# Designing a minibinder against a clostridial phage tail protein

The target is a phage tail protein from Clostridia, or possibly one domain of it: MAVYFGTNKVLDNGVAGTSLVLGHADTHSANGTDPITPESIGAAPTQHTHTYAAVPTVQTVTIPVSGWTSYSFGCTQTVSVTGMRGTSLVIVTAHPDSYDPYMAARVRCTVQGWEALTFSSRRIPSEDLMVNVMILG

The starting minibinder has 68 residues: LSEKEKKKYMQQMQQQPDQAFSQFERSLNQGGSSDDPSDEEIDQFFQSFAKAAARQNPDARVNFFDRA

Co-folded model of the target and the binder:
């Protein structure tokens, strides 16, 4: 036997799963009569994590013309670089404003270490150089 | 440079890198090299110098990324 409100069936004593209520979200809450958890429906839990690569850091570092140590073949300079380690993965490029004097002096980044980079060159550059240093990890 | 001279300079770089660097360059110039060595010669010498310098500092590593 079914009970109707107008054309809506609101009660049925012989049929399991017949709904009597529009909207019943509180029955599915954690303290309700029929809880639904994220796990029960295959959803992600409220707290979850993802594994990401470390964020690269980028610095502009100045190599002053006054800081080169000259030898008969070439020059070297060690400059401070925050966060640098001997084990770091690093990319060094000449800043666009320094590209010509960097290339003319034939500069290379040759050594990396604790908080420092060493540059070698064939000759003293004509001006202070700027380089972009990217530490990837 | 003879192979004996190359070995001598590489051994000196392990002990006194700044002095070995100057001696190696003078040997290249005395061998009739141009006043500006090739990029390959520069890279080889700088790599050898950097290896010797890094060997003397346990926190240092050789770094030879591309030119500029």
């Amino acid at each position: 036997m079914a009970v109707y409100f107008g054309t809506n069936k609101v009660l049925d004593n012989g049929v399991a799963g017949t709904s009597l209520v529009l909207g019943h979200a509180d029955t599915h809450s954690a303290n309700g009569t029929d809880p639904i958890t994220p796990e029960s429906i295959g959803a992600a839990p409220t707290q979850h994590t993802h594994t990401y690569a470390a964020v690269p850091t980028v610095q502009t570092v100045t190599i002053p013309v006054s800081g080169w140590t000259s030898y008969s073949f070439g020059c070297t300079q060690t400059v401070s670089v925050t966060g640098m380690r001997g084990t770091s993965l690093v990319i060094v490029t000449a800043h666009p404003d320094s590209y010509d004097p960097y290339m003319a002096a034939r500069v290379r980044c040759t050594v990396q270490g604790w908080e420092a980079l060493t540059f070698s060159s064939r000759r003293i550059p004509s001006e202070d150089l700027m380089v972009n240093v990217m530490i990837l990890g | 440079l003879s192979e004996k001279e190359k070995k001598k300079y590489m051994q000196q770089m392990q002990q006194q890198p700044d002095q070995a660097f100057s001696q190696f360059e003078r040997s290249l110039n005395q061998g009739g090299s141009s006043d500006d060595p090739s990029d390959e010669e520069i890279d080889q010498f700088f790599q050898s110098f950097a290896k010797a310098a890094a060997r003397q500092n346990p926190d240092a590593r050789v770094n030879f990324f591309d030119r500029a």

Every structure and outcome here comes from computing and comparing predictions, with nothing measured in the lab.

## Step 1: p.Phe46Pro

Phe46 sits in helix 2 of the starting binder, which has no reliable pose on the target. Would the p.Phe46Pro variant bind less well? Yes, it is predicted to, and it remains unplaced. Proline lacks the backbone NH that holds a helix together, so it may disrupt the fold.

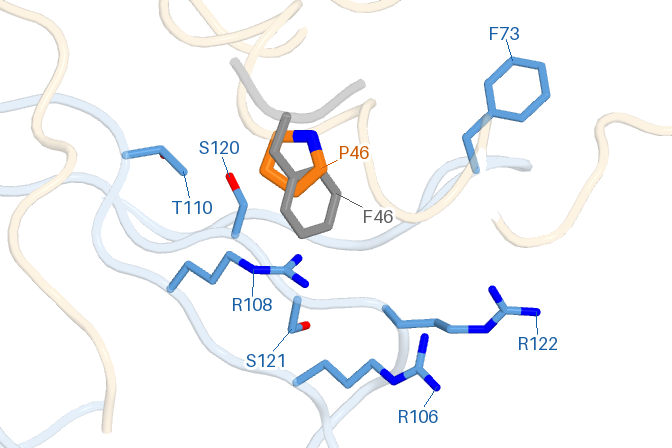
The p.Phe46Pro site (old side chain gray, new one orange), with target residues including Thr110 and Ser120 in blue. Each close-up shows one of several predicted models, with close polar atoms joined by dashes; a bond that most other predictions lack is treated as absent in the text.

## Step 2: p.Ile42Thr and p.Asp43Leu

These helix 2 neighbours have no trustworthy contacts yet. Which direction does binding move with p.Ile42Thr and p.Asp43Leu? Downward, in the prediction, with no clear pose. Reversing the pattern of greasy and polar residues may suit this helix poorly.

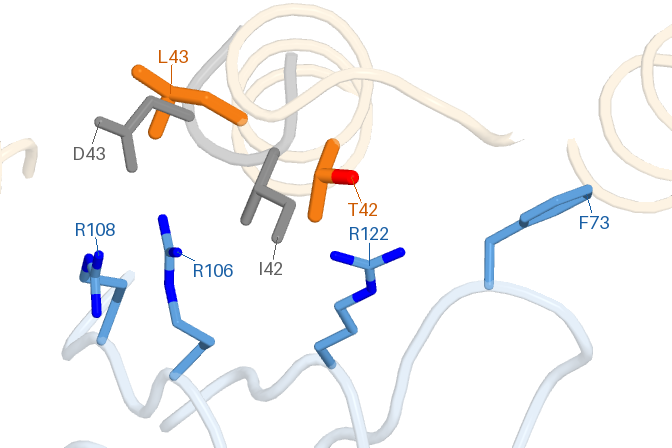
The p.Ile42Thr and p.Asp43Leu sites, with target Phe73, Arg106, Arg108 and Arg122.

## Step 3: p.Phe46Leu and p.Ala60Tyr

The binder's Phe46 and loop residue Ala60 likewise have no defined partners. What is the impact of p.Phe46Leu with p.Ala60Tyr? Predicted binding strength decreases, with no dependable structure to say why. The starting design remains the incumbent, the best so far.

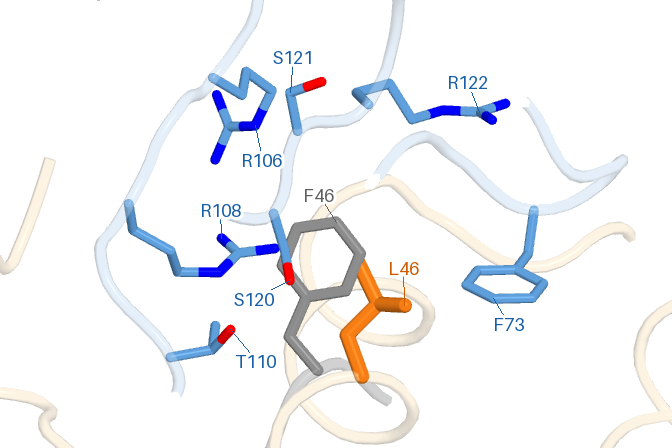
The p.Phe46Leu site, with target Thr110, Ser120 and Ser121.

## Step 4: p.Leu1Gln and p.Val62Pro

Leu1 begins the still unplaced binder, and Val62 lies in its closing loop. What verdict would you give p.Leu1Gln with p.Val62Pro? Favourable: predicted binding goes up, and both are kept.

A pose now emerges. Gln1 has no lasting partner, while Pro62 grazes the target strand at Thr110 and Gln112. Proline may stiffen the loop in a useful shape, though neither substitution is tested alone.

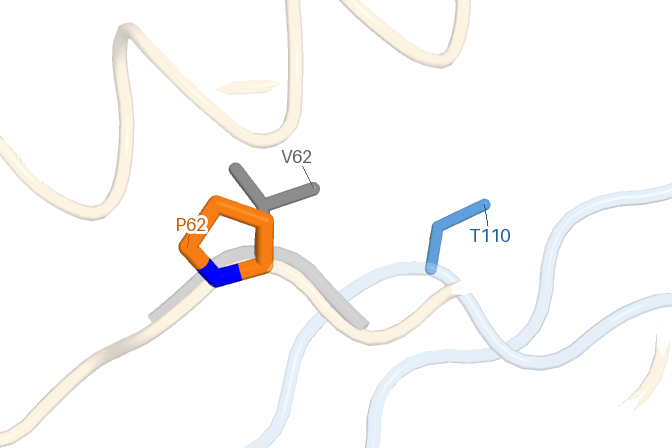
The p.Val62Pro site, with target Thr110.

## Step 5: p.Asp39Leu and p.Phe49Leu

In helix 2, Asp39 forms a salt bridge with target Arg106, and Phe49 rests against target Thr110, Val111 and Thr118. How would you characterise the outcome of p.Asp39Leu with p.Phe49Leu? Predicted binding is impaired, and the pose becomes uncertain. Losing either the charge pair or the broad ring could be responsible.

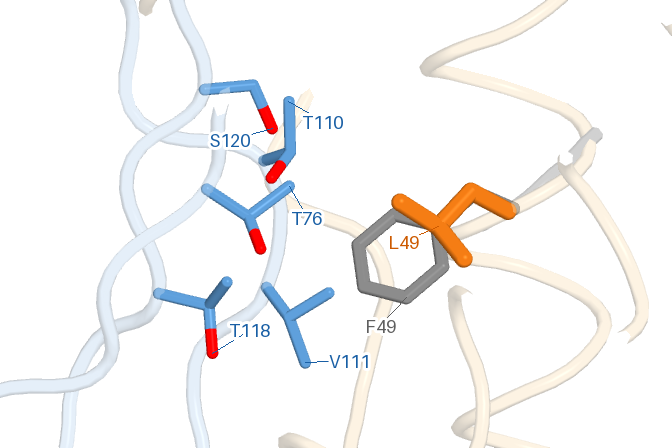
The p.Phe49Leu site, with target Thr110, Val111 and Thr118.

## Step 6: p.Lys6Arg

Lys6, in helix 1, lies against Trp114 and Glu115 in a target loop. Does p.Lys6Arg improve complementarity? No, modelled binding worsens and the placement is no longer reliable. The charge is unchanged, so arginine's bulkier, flatter tip may be the problem.

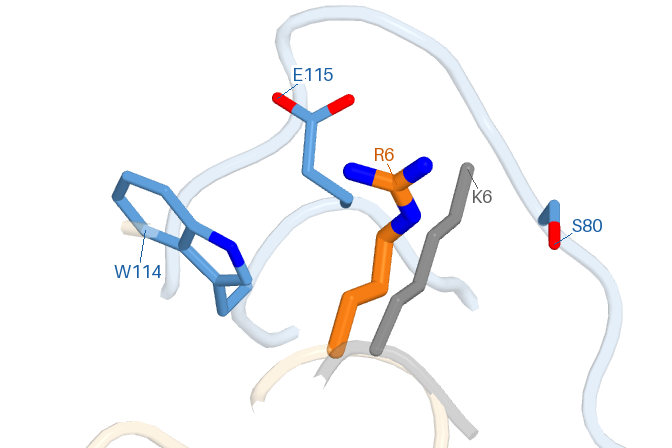
The p.Lys6Arg site, with target Ser80, Trp114 and Glu115.

## Step 7: p.Gln14Glu and p.Asp43Arg

Gln14 in helix 1 hydrogen-bonds to target Thr76, and Asp43 in helix 2 forms a salt bridge with target Arg108. Would a variant with p.Gln14Glu and p.Asp43Arg bind less well than the incumbent? Yes, by prediction, and it has no settled pose. Repulsion between arginines is a plausible cause, although the new charge at position 14 may contribute.

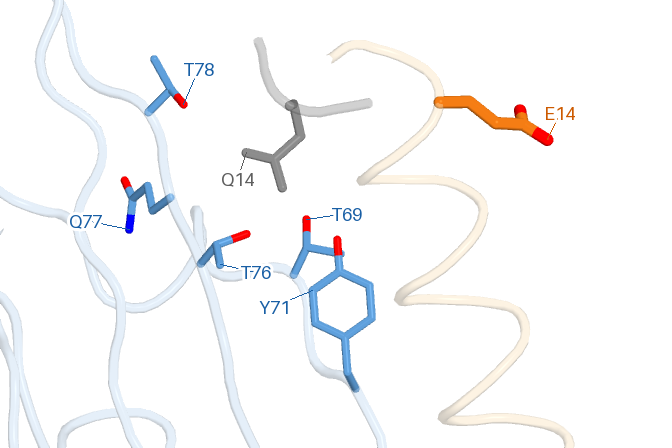
The p.Gln14Glu site, with the variant laid onto the earlier pose beside target Tyr71, Thr76 and Thr78.

## Step 8: p.Glu5Tyr and p.Asn29Arg

In helix 1, Glu5 touches target Trp114, while Asn29 has no regular partner. Which way does binding move with p.Glu5Tyr and p.Asn29Arg? Upward, as computed, and both join the incumbent.

Tyr5 also meets Trp114, and Arg29 brushes target Ser72 and Phe73. Elsewhere, binder Tyr9 gains packing against target Ala116 but loses a hydrogen bond to the Trp114 backbone. An aromatic ring probably suits tryptophan better than a carboxylate does, but this step cannot divide the credit.

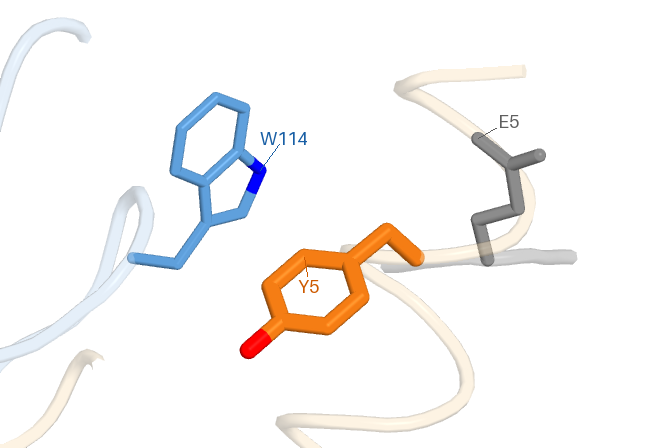
The p.Glu5Tyr site, with target Trp114.

## Step 9: p.Ser22Arg

Ser22, in helix 1, makes no consistent contact with the target. What impact does p.Ser22Arg have? Predicted binding strength increases, and the substitution is carried forward.

Arg22 finds no steady partner either, and the salt bridge from binder Asp43 to target Arg108 disappears, along with some packing on target Val111. The contacts do not explain this gain.

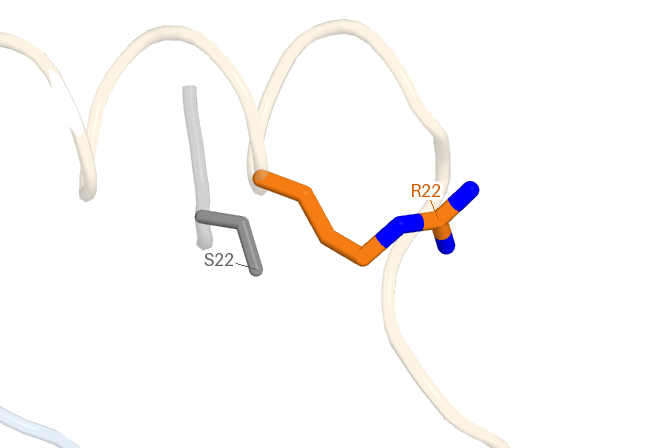
The p.Ser22Arg site, with no target residue near enough to draw.

## Step 10: p.Tyr9Phe and p.Asn63Ile

Tyr9 in helix 1 lies against target Gly113, Trp114 and Ala116. Asn63, in the closing loop, pairs its backbone with target Thr110 and hydrogen-bonds to target Gln112. What is the verdict on p.Tyr9Phe with p.Asn63Ile? Unfavourable: predicted binding goes down.

Phe9 no longer reaches Trp114. Ile63 keeps the backbone pairing and packs more widely, but loses the bond to Gln112. Each substitution removes a polar group, and either loss may matter.

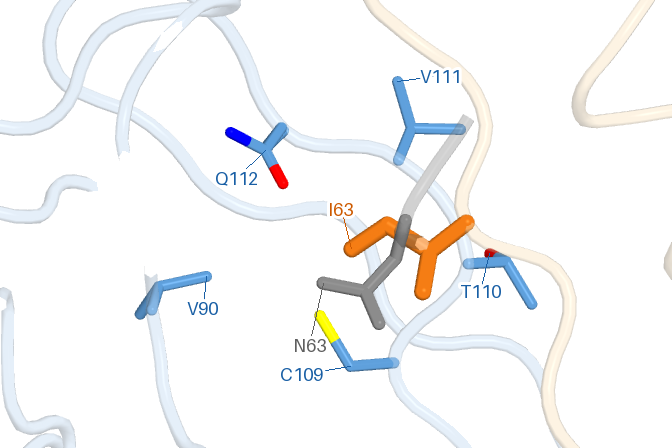
The p.Asn63Ile site, with target Cys109, Thr110, Val111 and Gln112.

## Step 11: p.Asp39Gly and p.Asp66Asn

The binder's Asp39 pairs with target Arg106, while its loop residue Asp66 has no stable contact. How would you describe the result of p.Asp39Gly with p.Asp66Asn? Predicted binding is severely impaired.

Gly39 only skims Arg106, and Asn66 lightly touches target Arg108 through Thr110. Removing two negative charges near target arginines probably costs attraction, and glycine may also loosen helix 2.

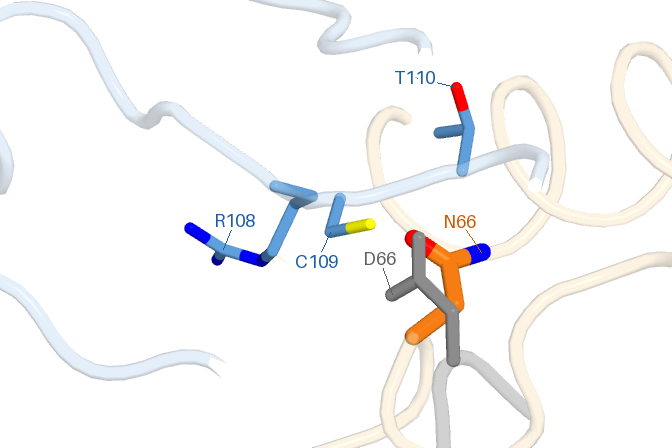
The p.Asp66Asn site, with target Arg108, Cys109 and Thr110.

## Step 12: p.Asp18Gln and p.Ala60Leu

Asp18 in helix 1 has no persistent partner, and loop residue Ala60 just reaches target Val111, Gln112 and Gly113. Do p.Asp18Gln and p.Ala60Leu improve complementarity? Yes, modelled binding improves, making this the new incumbent.

Gln18 settles against target Tyr71 and Leu60 against Val111. Binder Tyr9 leaves target Trp114, gaining contact with Thr78 and a hydrogen bond to the Val111 backbone. Both longer side chains seem to close gaps, so either could drive the gain.

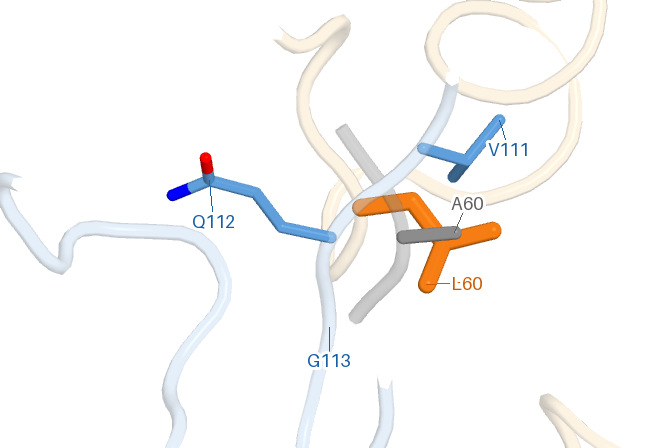
The p.Ala60Leu site, with target Val111, Gln112 and Gly113.

## Step 13: p.Met10Phe and p.Ala68Gln

Met10 in helix 1 rests on target Thr78, and the binder's terminal Ala68 grazes target Met103. Would p.Met10Phe with p.Ala68Gln bind less well than the incumbent? Yes, far less well in the prediction.

Gln68 has no steady contact. Phe10 spreads over target Thr78, Val79, Ser80 and Ala116, while binder Ser2 and Lys6 lose their hydrogen bonds to target Trp114 and Ser80. The rigid ring may displace its neighbours, although this pair alone cannot show that.

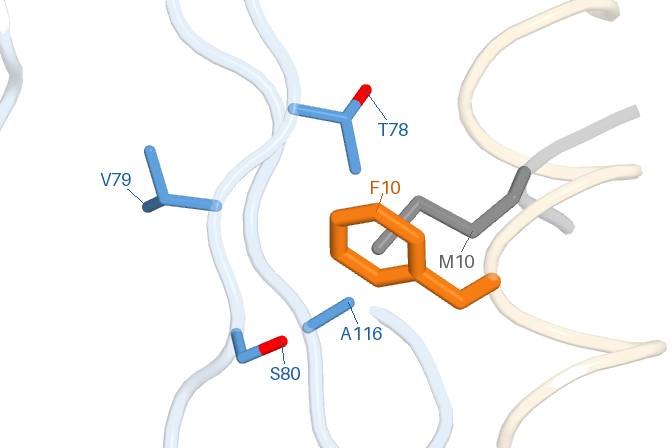
The p.Met10Phe site, with target Thr78, Val79, Ser80 and Ala116.

## Step 14: p.Tyr5Glu

The binder's Tyr5 lies against target Trp114, and p.Tyr5Glu restores the starting residue. Which direction does binding move? Sharply downward, as computed.

Glu5 still touches Trp114, but binder Ser2 loses its hydrogen bond there, and binder Tyr9 trades target Thr78 and the Val111 backbone for Trp114. This single change shows that tyrosine matters here, probably because its ring offers tryptophan a broad, nonpolar face.

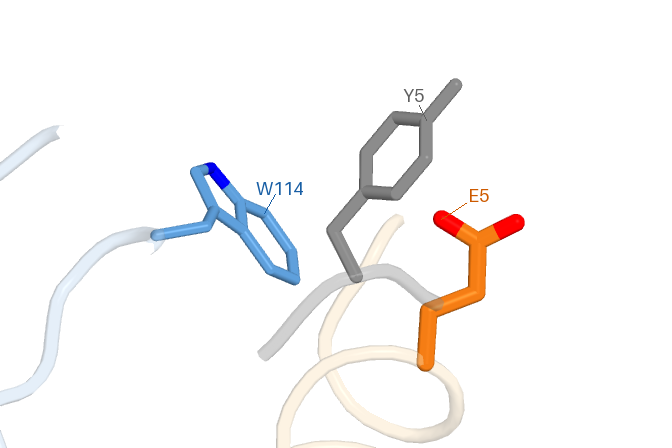
The p.Tyr5Glu site beside target Trp114, with the old binder laid onto the new pose.

## Step 15: p.Lys6Arg and p.Met10Phe

In helix 1, Lys6 now hydrogen-bonds to target Ser80 and touches Glu115, while Met10 sits on target Thr78. What is the impact of combining p.Lys6Arg and p.Met10Phe? Expected binding strength decreases.

The binder shifts, with Arg6 against target Trp114 and Phe10 again covering Thr78 through Ser80 and Ala116. Binder Tyr9 loses its bond to the target's Val111 backbone. Extra bulk along this helix face seems to disturb the fit.

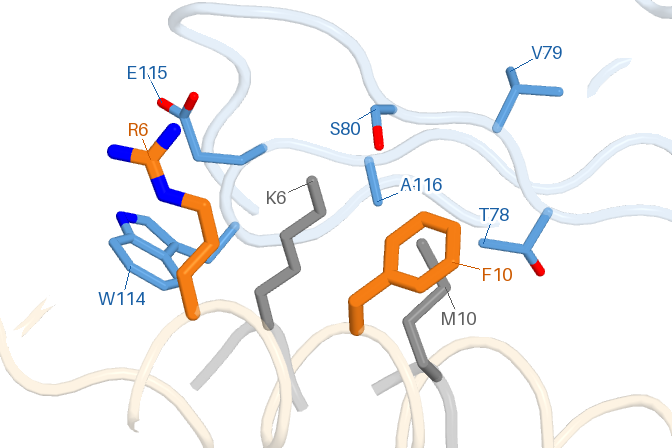
The p.Lys6Arg and p.Met10Phe sites, with target Thr78, Ser80, Trp114 and Glu115.

## Step 16: p.Tyr9Phe and p.Ala68Gln

Binder Tyr9 now nestles among target Thr78, Val111, Gln112, Gly113 and Ala116, hydrogen-bonding to Val111 and Thr118. Binder Ala68 brushes target Met103. What verdict do p.Tyr9Phe and p.Ala68Gln earn? Strongly unfavourable: predicted binding falls steeply, and no reliable pose remains. Phenylalanine lacks only tyrosine's hydroxyl, so lost hydrogen bonds are a likely cause, though two residues change.

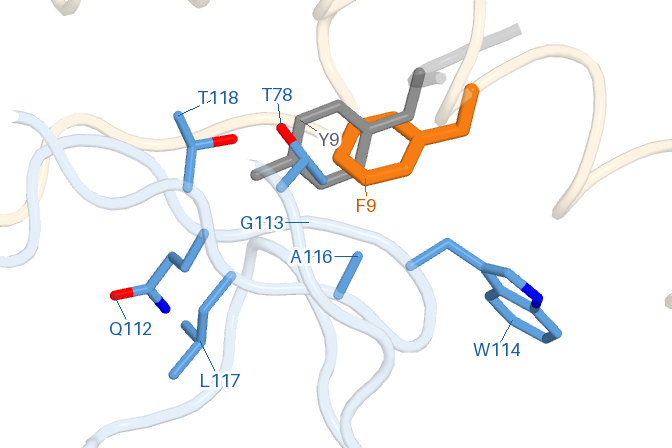
The p.Tyr9Phe site, with target Thr78, Ala116 and Thr118.

## Step 17: p.Pro17Val and p.Asn63Thr

Pro17 in helix 1 touches target Tyr71. Binder Asn63 runs along target Cys109 and Thr110 and hydrogen-bonds to Gln112. How would you characterise p.Pro17Val with p.Asn63Thr? Modelled binding is impaired.

Val17 meets target Thr76 and Thr118 instead of Tyr71. Thr63 retains the backbone pairing with Thr110 but, like isoleucine earlier, misses the bond to Gln112. Either change could account for the decline.

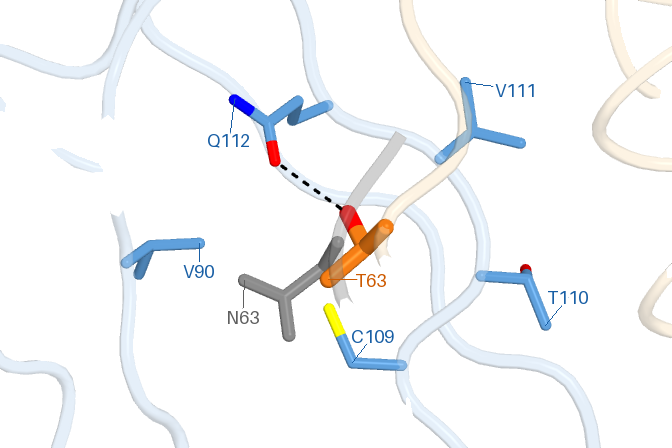
The p.Asn63Thr site beside target Cys109, Thr110 and Gln112, with the old binder laid onto the new pose.

## Step 18: p.Phe21His

Phe21, in helix 1, covers target Tyr71, Phe73 and Gly74. Does p.Phe21His improve complementarity? No, predicted binding worsens greatly.

His21 keeps Tyr71 and adds a hydrogen bond to the target's Ser72 backbone, but gives up Phe73 and Gly74. This aromatic patch appears to value a larger hydrophobic ring above an extra polar bond.

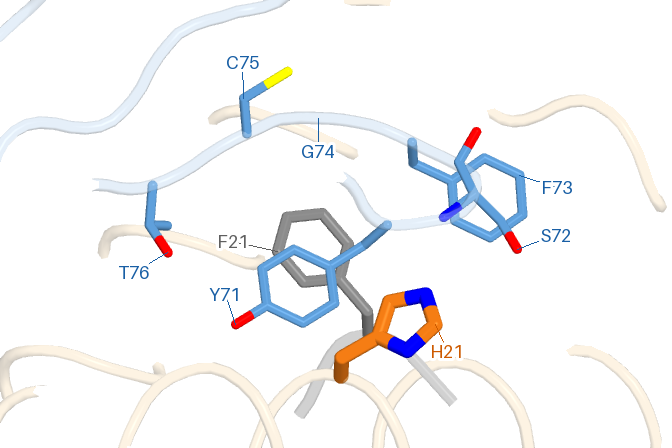
The p.Phe21His site, with target Tyr71, Ser72, Phe73 and Gly74.

## Step 19: p.Ala68Gln

At the binder's tip, Ala68 makes only glancing contact with target Met103. Would p.Ala68Gln alone bind less well than the incumbent? No, it is predicted to bind about as well, and the incumbent stays.

Gln68 has no lasting partner, so little seems to depend on it. That points to p.Met10Phe and p.Tyr9Phe as the likely sources of the large losses in steps 13 and 16.

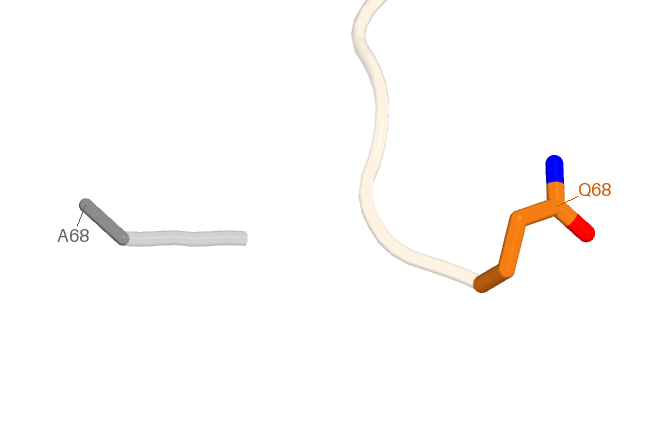
The p.Ala68Gln site, with the old binder laid onto the new pose and no target residue near enough to draw.

## The resulting design

The best design comes from step 12 and carries p.Leu1Gln, p.Glu5Tyr, p.Asp18Gln, p.Ser22Arg, p.Asn29Arg, p.Ala60Leu and p.Val62Pro. It has a confidently modelled interface and is predicted to bind far better than the start.

Its sequence is: QSEKYKKKYMQQMQQQPQQAFRQFERSLRQGGSSDDPSDEEIDQFFQSFAKAAARQNPDLRPNFFDRA

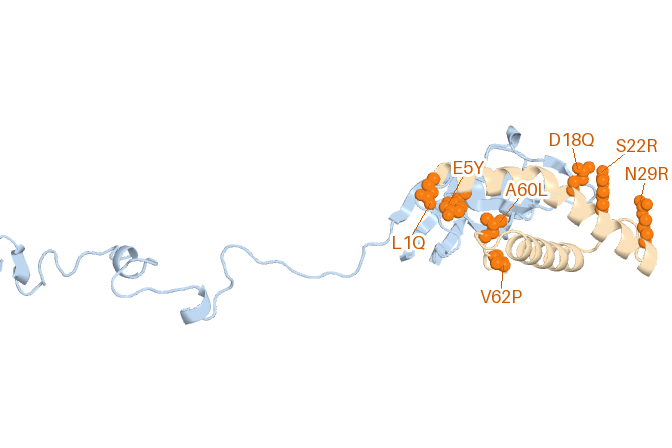
The whole complex, with the target pale blue, the binder pale orange and side chains that differ from the start as orange spheres.

## What this target wants from a binder

Along helix 1, the predictions favour particular aromatic residues: Tyr5 against target Trp114, Tyr9 with its hydroxyl available to target Val111 and Thr118, and Phe21 on the target's Tyr71 and Phe73. Between them, they prefer flexible Lys6 and Met10 to bulkier replacements.

Around helix 2, they favour acidic residues facing the target's Arg106 and Arg122, supplied here by Asp36, Asp39 and Asp43, with Phe46 lying on target Thr110, Ser120 and Ser121. In the closing loop, Arg61 and Asn63 pair their backbones with the target strand at Gln112 and Thr110. Asn63 adds a hydrogen bond to Gln112, and Leu60 gives target Val111 a hydrophobic partner. These preferences are less certain, since they rest mostly on paired substitutions or modelled contacts alone. Arg22 is also favoured, for no evident structural reason.

The predictions argue against putting proline at position 46, removing the acids near the target's arginines, crowding positions 6 and 10, dropping the hydroxyl at 9, or trading the rings at 5 and 21 for smaller, more polar side chains.